Changing a minibinder against a nuclear transport factor 2 family protein

The target is a nuclear transport factor 2 family protein from Eubacteriales, or possibly one domain of it.

Target sequence: MPEPEVIRVLKRHGNAMGSMDPDFIAADYAEDAVVLCNLVDKPAVGRAEIRDMIAEILKMNVINFSEDPDAPEEDKEVAQDIAAGEYALHIFENRGAGMKGIETYCVRNDKIVFESAVITIL

Starting binder, 89 residues: GEEKLREKMYEVAAMFLEEAGASLEELNEIFENVDDLEEIAEKLRDLFEKELAKAPESKRPLLEFQSAIFIFNSRKAIRKLKKEKKKKQ

Computed backbone of the complex, before any changes:
């Protein structure tokens, strides 16, 4: 069974997040996409506002440290995706970073058109 | 190397505390009195936990997320430096 479009786009988006580049990351979103996220008070409406939200979230982390593929098991992220049509639920936990998240996405025409995210510090 | 990582850790930590409206006094004490980067990272985590709890409510979720990622990435960089030192021995 071919991989659902929503899952393929989420995998691409996960890789884009690794770039730490707000413009590259925002390119995954449709021009009129909406993002709701508990880390910020104001929703982001449209790709430009989404890019700015991503930049703000990443602002302090642009002075970054390289990946460590030999990281301890507790530092590795555990994730699950559940897809239904154009929608997907993404659940993740990173015990080393002390956080977990629940995200819901809607994907159309190879772009994210909606995202909600609740990120919790443990 | 190690000195550059130390400088970056101070720079970013100072930005967090300033954004939270906190004094840099404890940060400076940590960096003046501790040489070991692992110990610095642990003391920074404790300092952020204390000071970000005092931050304005509207800023707190983002600052807590950002500081958690910063500590996590700092620990990764420290482990990488230790691994590279062992390869040179």
């Amino acid at each position: 069974m071919p991989e659902p479009e929503v899952i393929r786009v989420l995998k691409r988006h996960g890789n884009a997040m690794g770039s730490m580049d707000p413009d590259f990351i925002a390119a995954d979103y449709a021009e009129d996409a909406v993002v709701l996220c508990n880390l910020v008070d104001k929703p982001a409406v449209g790709r430009a506002e989404i890019r700015d939200m991503i930049a703000e979230i990443l602002k302090m982390n642009v002075i970054n440290f390289s990946e460590d593929p030999d990281a301890p098991e507790e530092d590795k992220e555990v994730a699950q995706d559940i897809a239904a049509g154009e929608y997907a639920l993404h659940i993740f936990e990173n015990r080393g970073a002390g956080m977990k998240g629940i995200e819901t996405y809607c994907v159309r025409n190879d772009k994210i058109v909606f995202e909600s995210a609740v990120i919790t510090i443990l | 190397g190690e000195e550059k990582l130390r400088e970056k850790m101070y720079e970013v930590a100072a930005m967090f505390l300033e954004e939270a409206g906190a004094s840099l006094e404890e940060l400076n004490e940590i960096f003046e009195n501790v040489d070991d980067l692992e110990e610095i990272a642990e003391k920074l985590r404790d300092l952020f936990e204390k000071e970000l709890a005092k931050a304005p409510e509207s800023k707190r979720p983002l600052l807590e997320f950002q500081s958690a990622i910063f500590i996590f990435n700092s620990r990764k960089a420290i482990r990488k430096l230790k691994k590279e030192k062992k390869k040179k021995q």

The site on the target combines hydrophobic side chains from loops (L39, M60), a helix (I57) and strands (M99, I119) with an acidic patch (D68, D70, D75). The binder lays helix 4 across these, while helix 1 meets target M60. All structures and binding effects described here are computed, not measured. Each trial alters the best design so far, called the parent, and changes always name binder residues.

Trial 1. R75H scores far below the parent. On helix 4, the arginine forms a salt bridge with target D75 and a hydrogen bond to the backbone of target G96. Histidine, shorter and mostly uncharged, keeps no steady contact. The lost reach and charge probably matter, though contacts also shift elsewhere, with binder I69 leaving target M99.

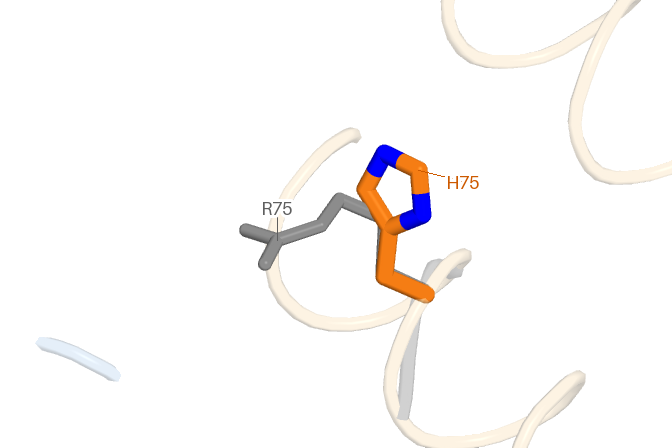
R75H, with the old binder overlaid on the new pose and no target residue near enough to draw; close-ups show old side chains in gray, new ones in orange and target residues in blue. Dashes in these pictures mark polar contacts in a single prediction; the text follows the consensus of the predictions, so the two can differ.

Trial 2. L62F/F72W/K80L is predicted to impair binding greatly. In the parent, L62 sits against target L39, E56 and I57, and F72 against target D75, N94, G96 and A97, while K80 has no lasting partner. The variant cannot be placed reliably. Larger rings may crowd these sites, but no change is tested alone.

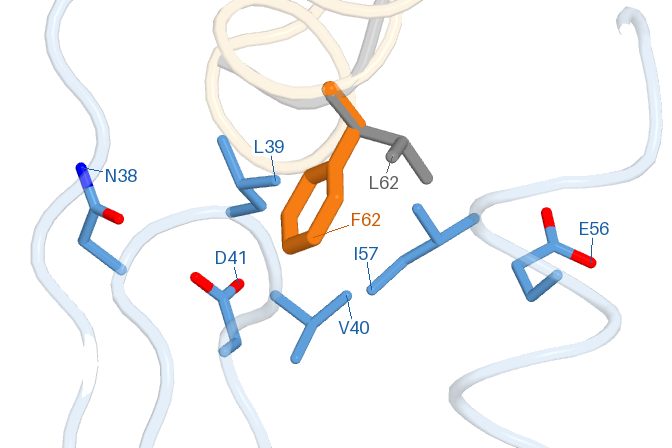
L62F overlaid on the parent's pose, near target L39, E56 and I57.

Trial 3. With P61K, predicted affinity falls. The helix 4 proline rests against target L39, whereas lysine forms a salt bridge with target D41. Binder E57 also comes close to that aspartate, so repulsion and the lost nonpolar contact may outweigh the new charge pair.

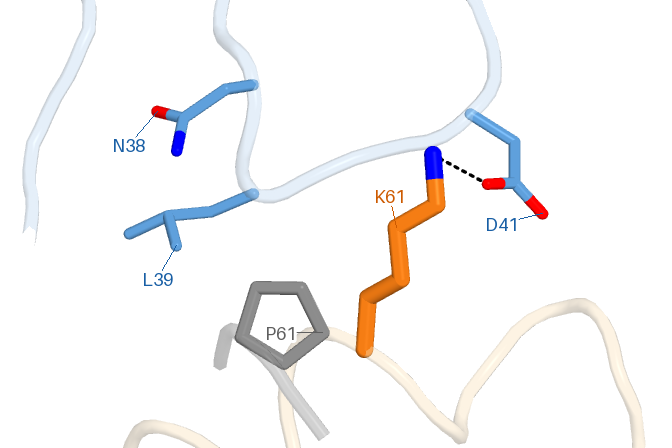
P61K beside target N38, L39 and D41.

Trial 4. N73V is a much poorer predicted binder, with no dependable pose. The asparagine only grazes target N64, so its contacts do not explain so large an effect. Valine branches near the backbone and suits helices poorly, which might contribute.

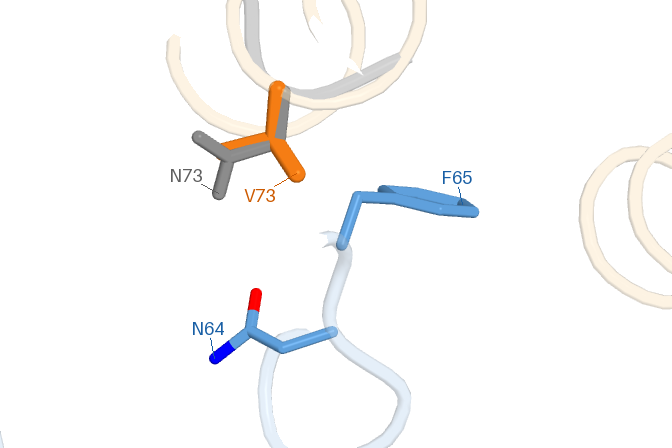
N73V overlaid on the parent's pose, near target N64 and F65.

Trial 5. I69M is predicted to bind more tightly and becomes the parent. Methionine keeps isoleucine's contact with target M99 and also reaches target F65, plausibly because its long, flexible chain adapts to this hydrophobic surface. Binder V12 now meets target M60 and V62, and binder E64 meets target I121, although binder Q66 loses its hydrogen bond to the backbone of target I57.

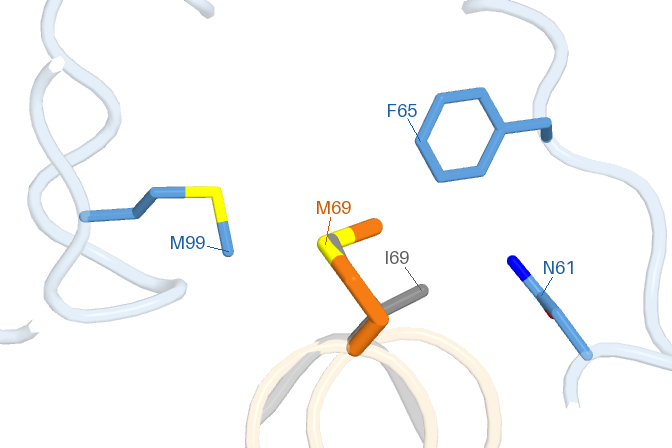
I69M among target N61, F65 and M99.

Trial 6. M69L scores below the parent, so methionine stays. Leucine trades target F65 and M99 for V62, I63 and G98, and the contacts that binder V12 and E64 had gained disappear. With both branched side chains trailing methionine, shape appears to count here as well as hydrophobicity.

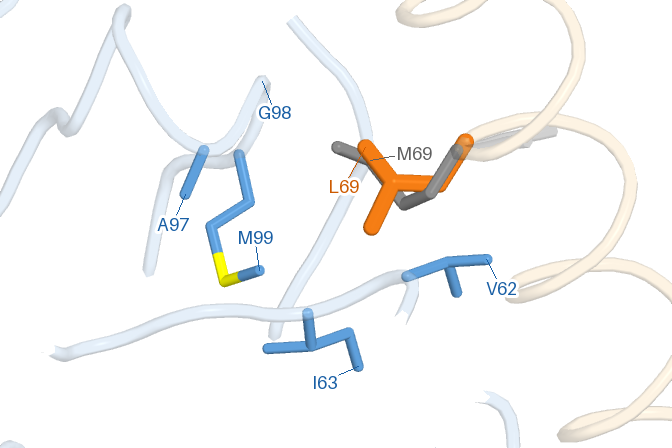
M69L, with the old binder overlaid on the new pose, near target V62, I63, G98 and M99.

Trial 7. Predicted affinity falls sharply with Q66N. The helix 4 glutamine lies against target M60 and hydrogen-bonds to the backbone of target E56. Asparagine offers the same amide on a chain one carbon shorter, and keeps only the M60 contact, suggesting that the bond needs glutamine's reach. Binder V12 and E19 also lose target M60, and binder E64 loses target I121.

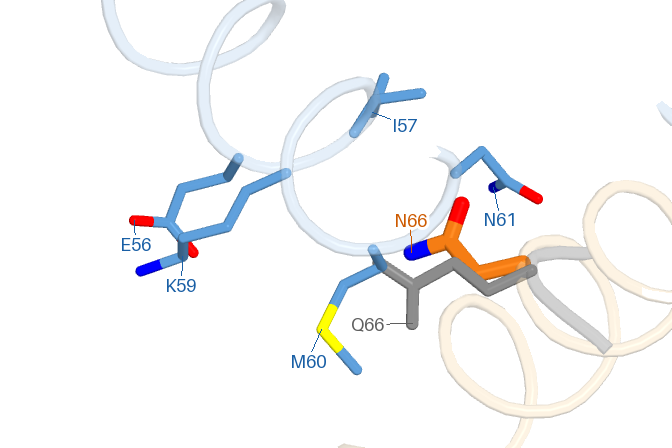
Q66N beside target E56, I57 and M60.

Trial 8. E7K/E64Q/K80I scores above the parent, and all three changes are carried forward. Position 7 on helix 1 has no steady contact either way. Q64 touches target I121 as the glutamate did, and I80 merely brushes target D68, which the lysine contacted. Binder V12 loses target V62, and binder M69 loses target F65, so contacts do not account for the gain. A less negative binder may suit this acidic target, but no single change can be credited.

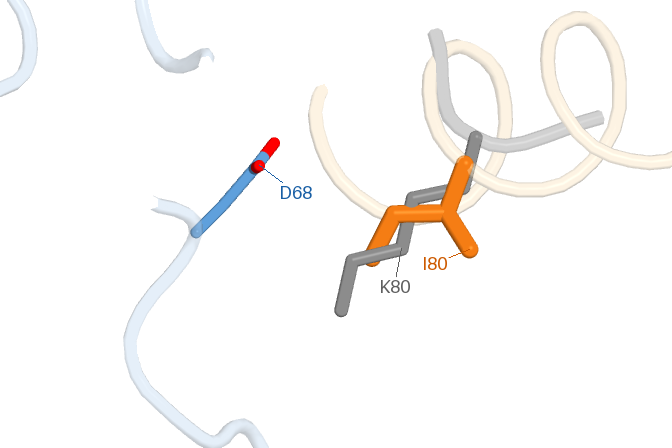
K80I next to target D68.

Trial 9. E19W is predicted to bind more weakly. On helix 1, the glutamate touches target K59 and M60 and forms a salt bridge with K59, despite lying near the like charge of target E56. Tryptophan keeps both neighbours but cannot pair with the lysine's charge. The salt bridge seems worth more than relief from the repulsion.

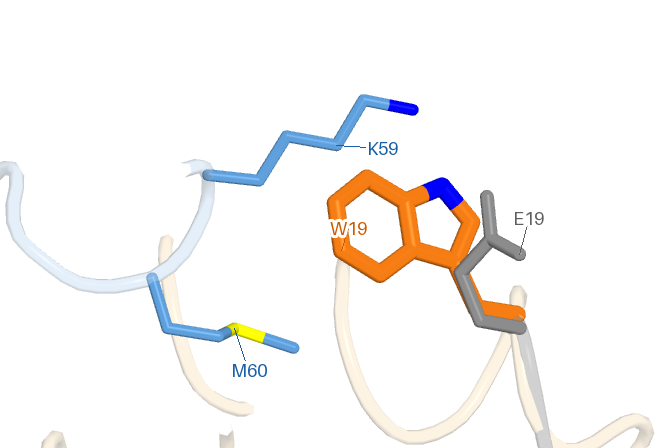
E19W beside target K59 and M60.

Trial 10. F16V leaves predicted affinity about the same, and the parent is retained. Valine touches target M60 just as phenylalanine does, so this helix 1 contact apparently needs no aromatic ring. Elsewhere, binder K76 gains target E67 and D68, while binder M15 loses target K59.

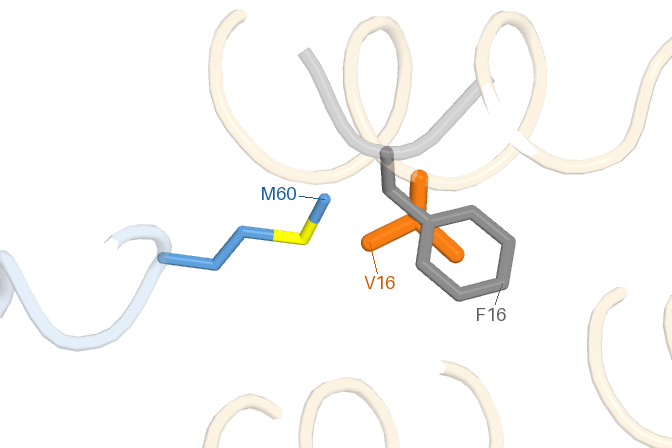
F16V against target M60.

Trial 11. P61F/F65N/A77P scores far below the parent and yields no trustworthy pose. In the parent, P61 only skims target N38 and L39, A77 touches target I63, and binder F65 nestles among target L39, I57, M99, I119 and I121. A polar asparagine is ill suited to that hydrophobic cluster, and proline at 77 could break helix 4, but the effects cannot be separated.

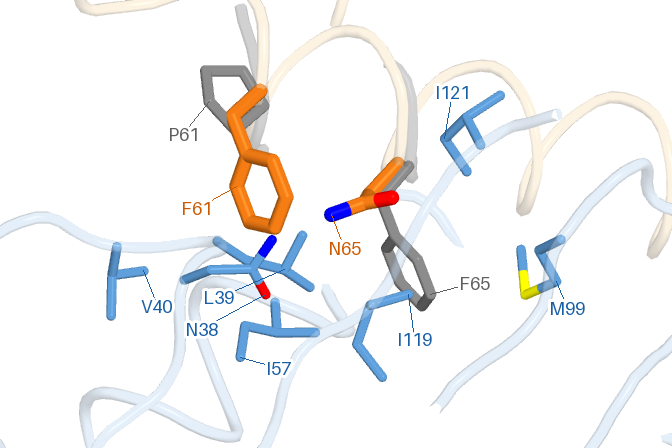
F65N and P61F overlaid on the parent's pose, near target L39, I57, M99, I119 and I121.

Trial 12. E19Y/L62A/R75E is predicted to impair binding severely, leaving the binder's position uncertain. Tyrosine cannot make E19's salt bridge with target K59, and alanine offers much less surface than L62 to target L39, E56 and I57. By now R75 only brushes target E74 and G96, but a glutamate would bring negative charge to an acidic region. Any of these could contribute.

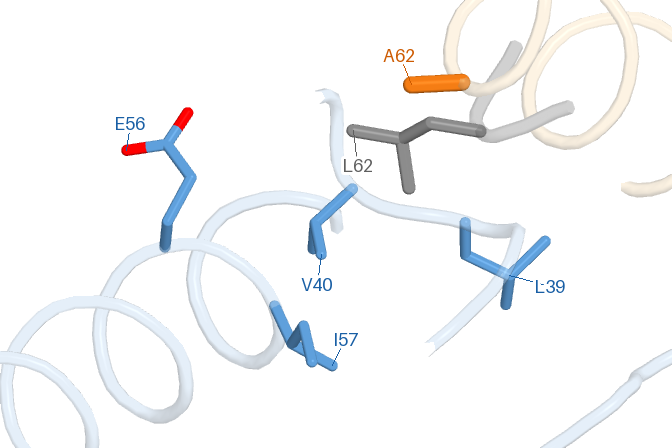
L62A near target L39, V40, E56 and I57.

Trial 13. For F72G/A77L/R79N, predicted affinity falls steeply and no reliable pose emerges. Glycine removes the ring that lies against target D75, N94, G96 and A97, and leucine adds bulk where A77 meets target I63. Asparagine lacks the charge behind R79's salt bridges with target D68 and D75. Each is a plausible cost, though their shares are unknown.

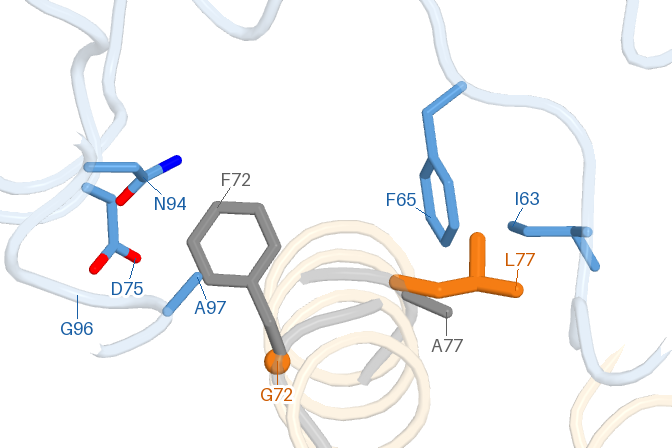
F72G and A77L overlaid on the parent's pose, near target I63, D75, N94, G96 and A97.

Trial 14. P61L/F72S/N73I is a far poorer predicted binder, and the model cannot settle its placement. P61 has only glancing contacts to lose, but serine strips away the F72 ring, and isoleucine replaces an asparagine that now touches target F65. The result echoes both N73V and the earlier combinations altering F72, without singling out either position.

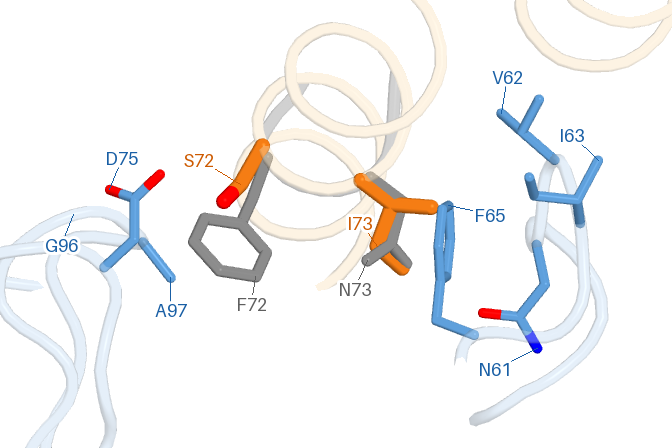
N73I and F72S overlaid on the parent's pose, near target I63, F65, D75 and G96.

Trial 15. F16M/S58I/I80E is predicted to bind more weakly. M16 keeps target M60 and adds V62, and I58 makes fuller contact with target D41 than serine does. E80, however, puts a negative charge beside target D68. That repulsion is a reasonable suspect, although it is not isolated, and binder M15 and Q64 also lose target K59 and I121, respectively.

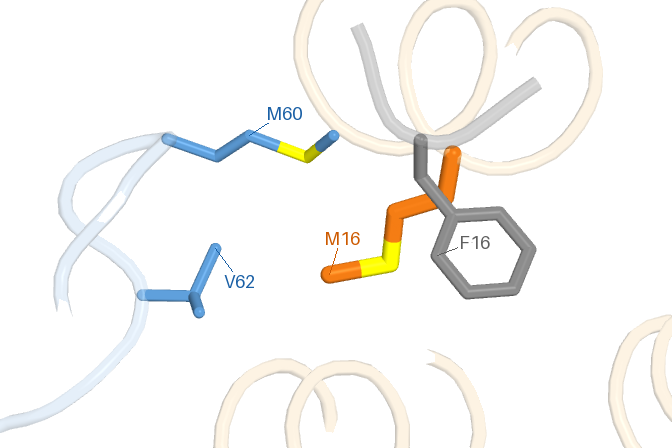
F16M beside target M60 and V62.

Trial 16. Q66I/N73A/A77N scores far below the parent. Isoleucine still touches target M60, but its side chain cannot hydrogen-bond to the backbone of target E56. A73 gives up target F65 and only grazes I63, which N77 no longer holds. Binder L62 and F65 both lose target I57, and binder F16 loses target M60. The missing hydrogen bond recalls Q66N, though all three changes may play a part.

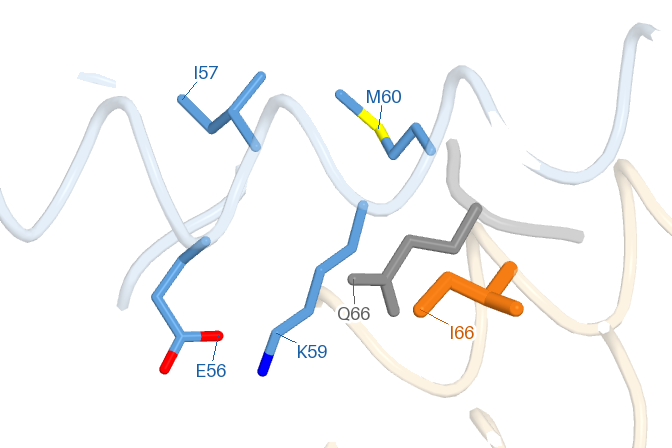
Q66I beside target E56, I57, K59 and M60.

The best design overall comes from trial 8 and carries E7K/E64Q/I69M/K80I. It scores far above the starting binder, and its interface is predicted with confidence.

Final sequence: GEEKLRKKMYEVAAMFLEEAGASLEELNEIFENVDDLEEIAEKLRDLFEKELAKAPESKRPLLQFQSAMFIFNSRKAIRILKKEKKKKQ

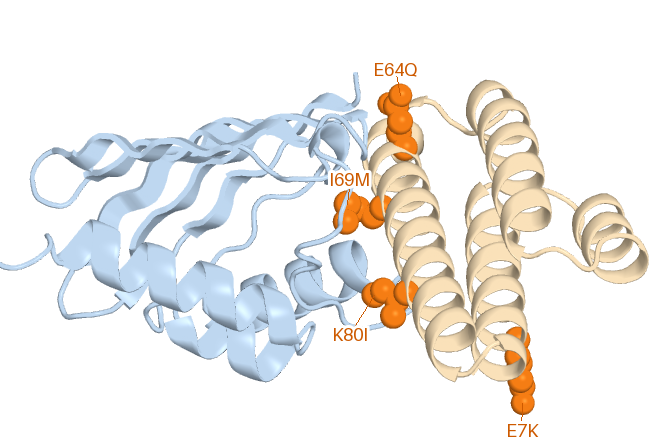
The final complex, with the target in pale blue, the binder in pale orange and side chains that differ from the start as orange spheres.

Against this target, the predictions favor an intact helix 4 with a hydrophobic face and a basic end. Single changes support a flexible methionine at binder position 69, against target M99, and a glutamine at 66, long enough to reach the backbone of target E56. They also favor keeping P61, N73 and R75, although the contacts of these residues vary between models. Binder L62 and F65 cover the hydrophobic patch around target L39 and I57, F72 lies against target G96 and A97, and a small A77 meets target I63. Positive R79 and K83 pair with the acidic patch of target D68, D70 and D75. The case for these rests on contacts and combined changes, so it is less direct.

On helix 1, the predictions favor glutamate at 19, paired with target K59, and accept either phenylalanine or valine at 16, against target M60. They argue against shortening Q66 and against branched side chains at 69 or 73. More tentatively, they discourage removing the rings at 65 and 72, placing proline in the middle of helix 4, or pointing acidic side chains at the target's acidic patch.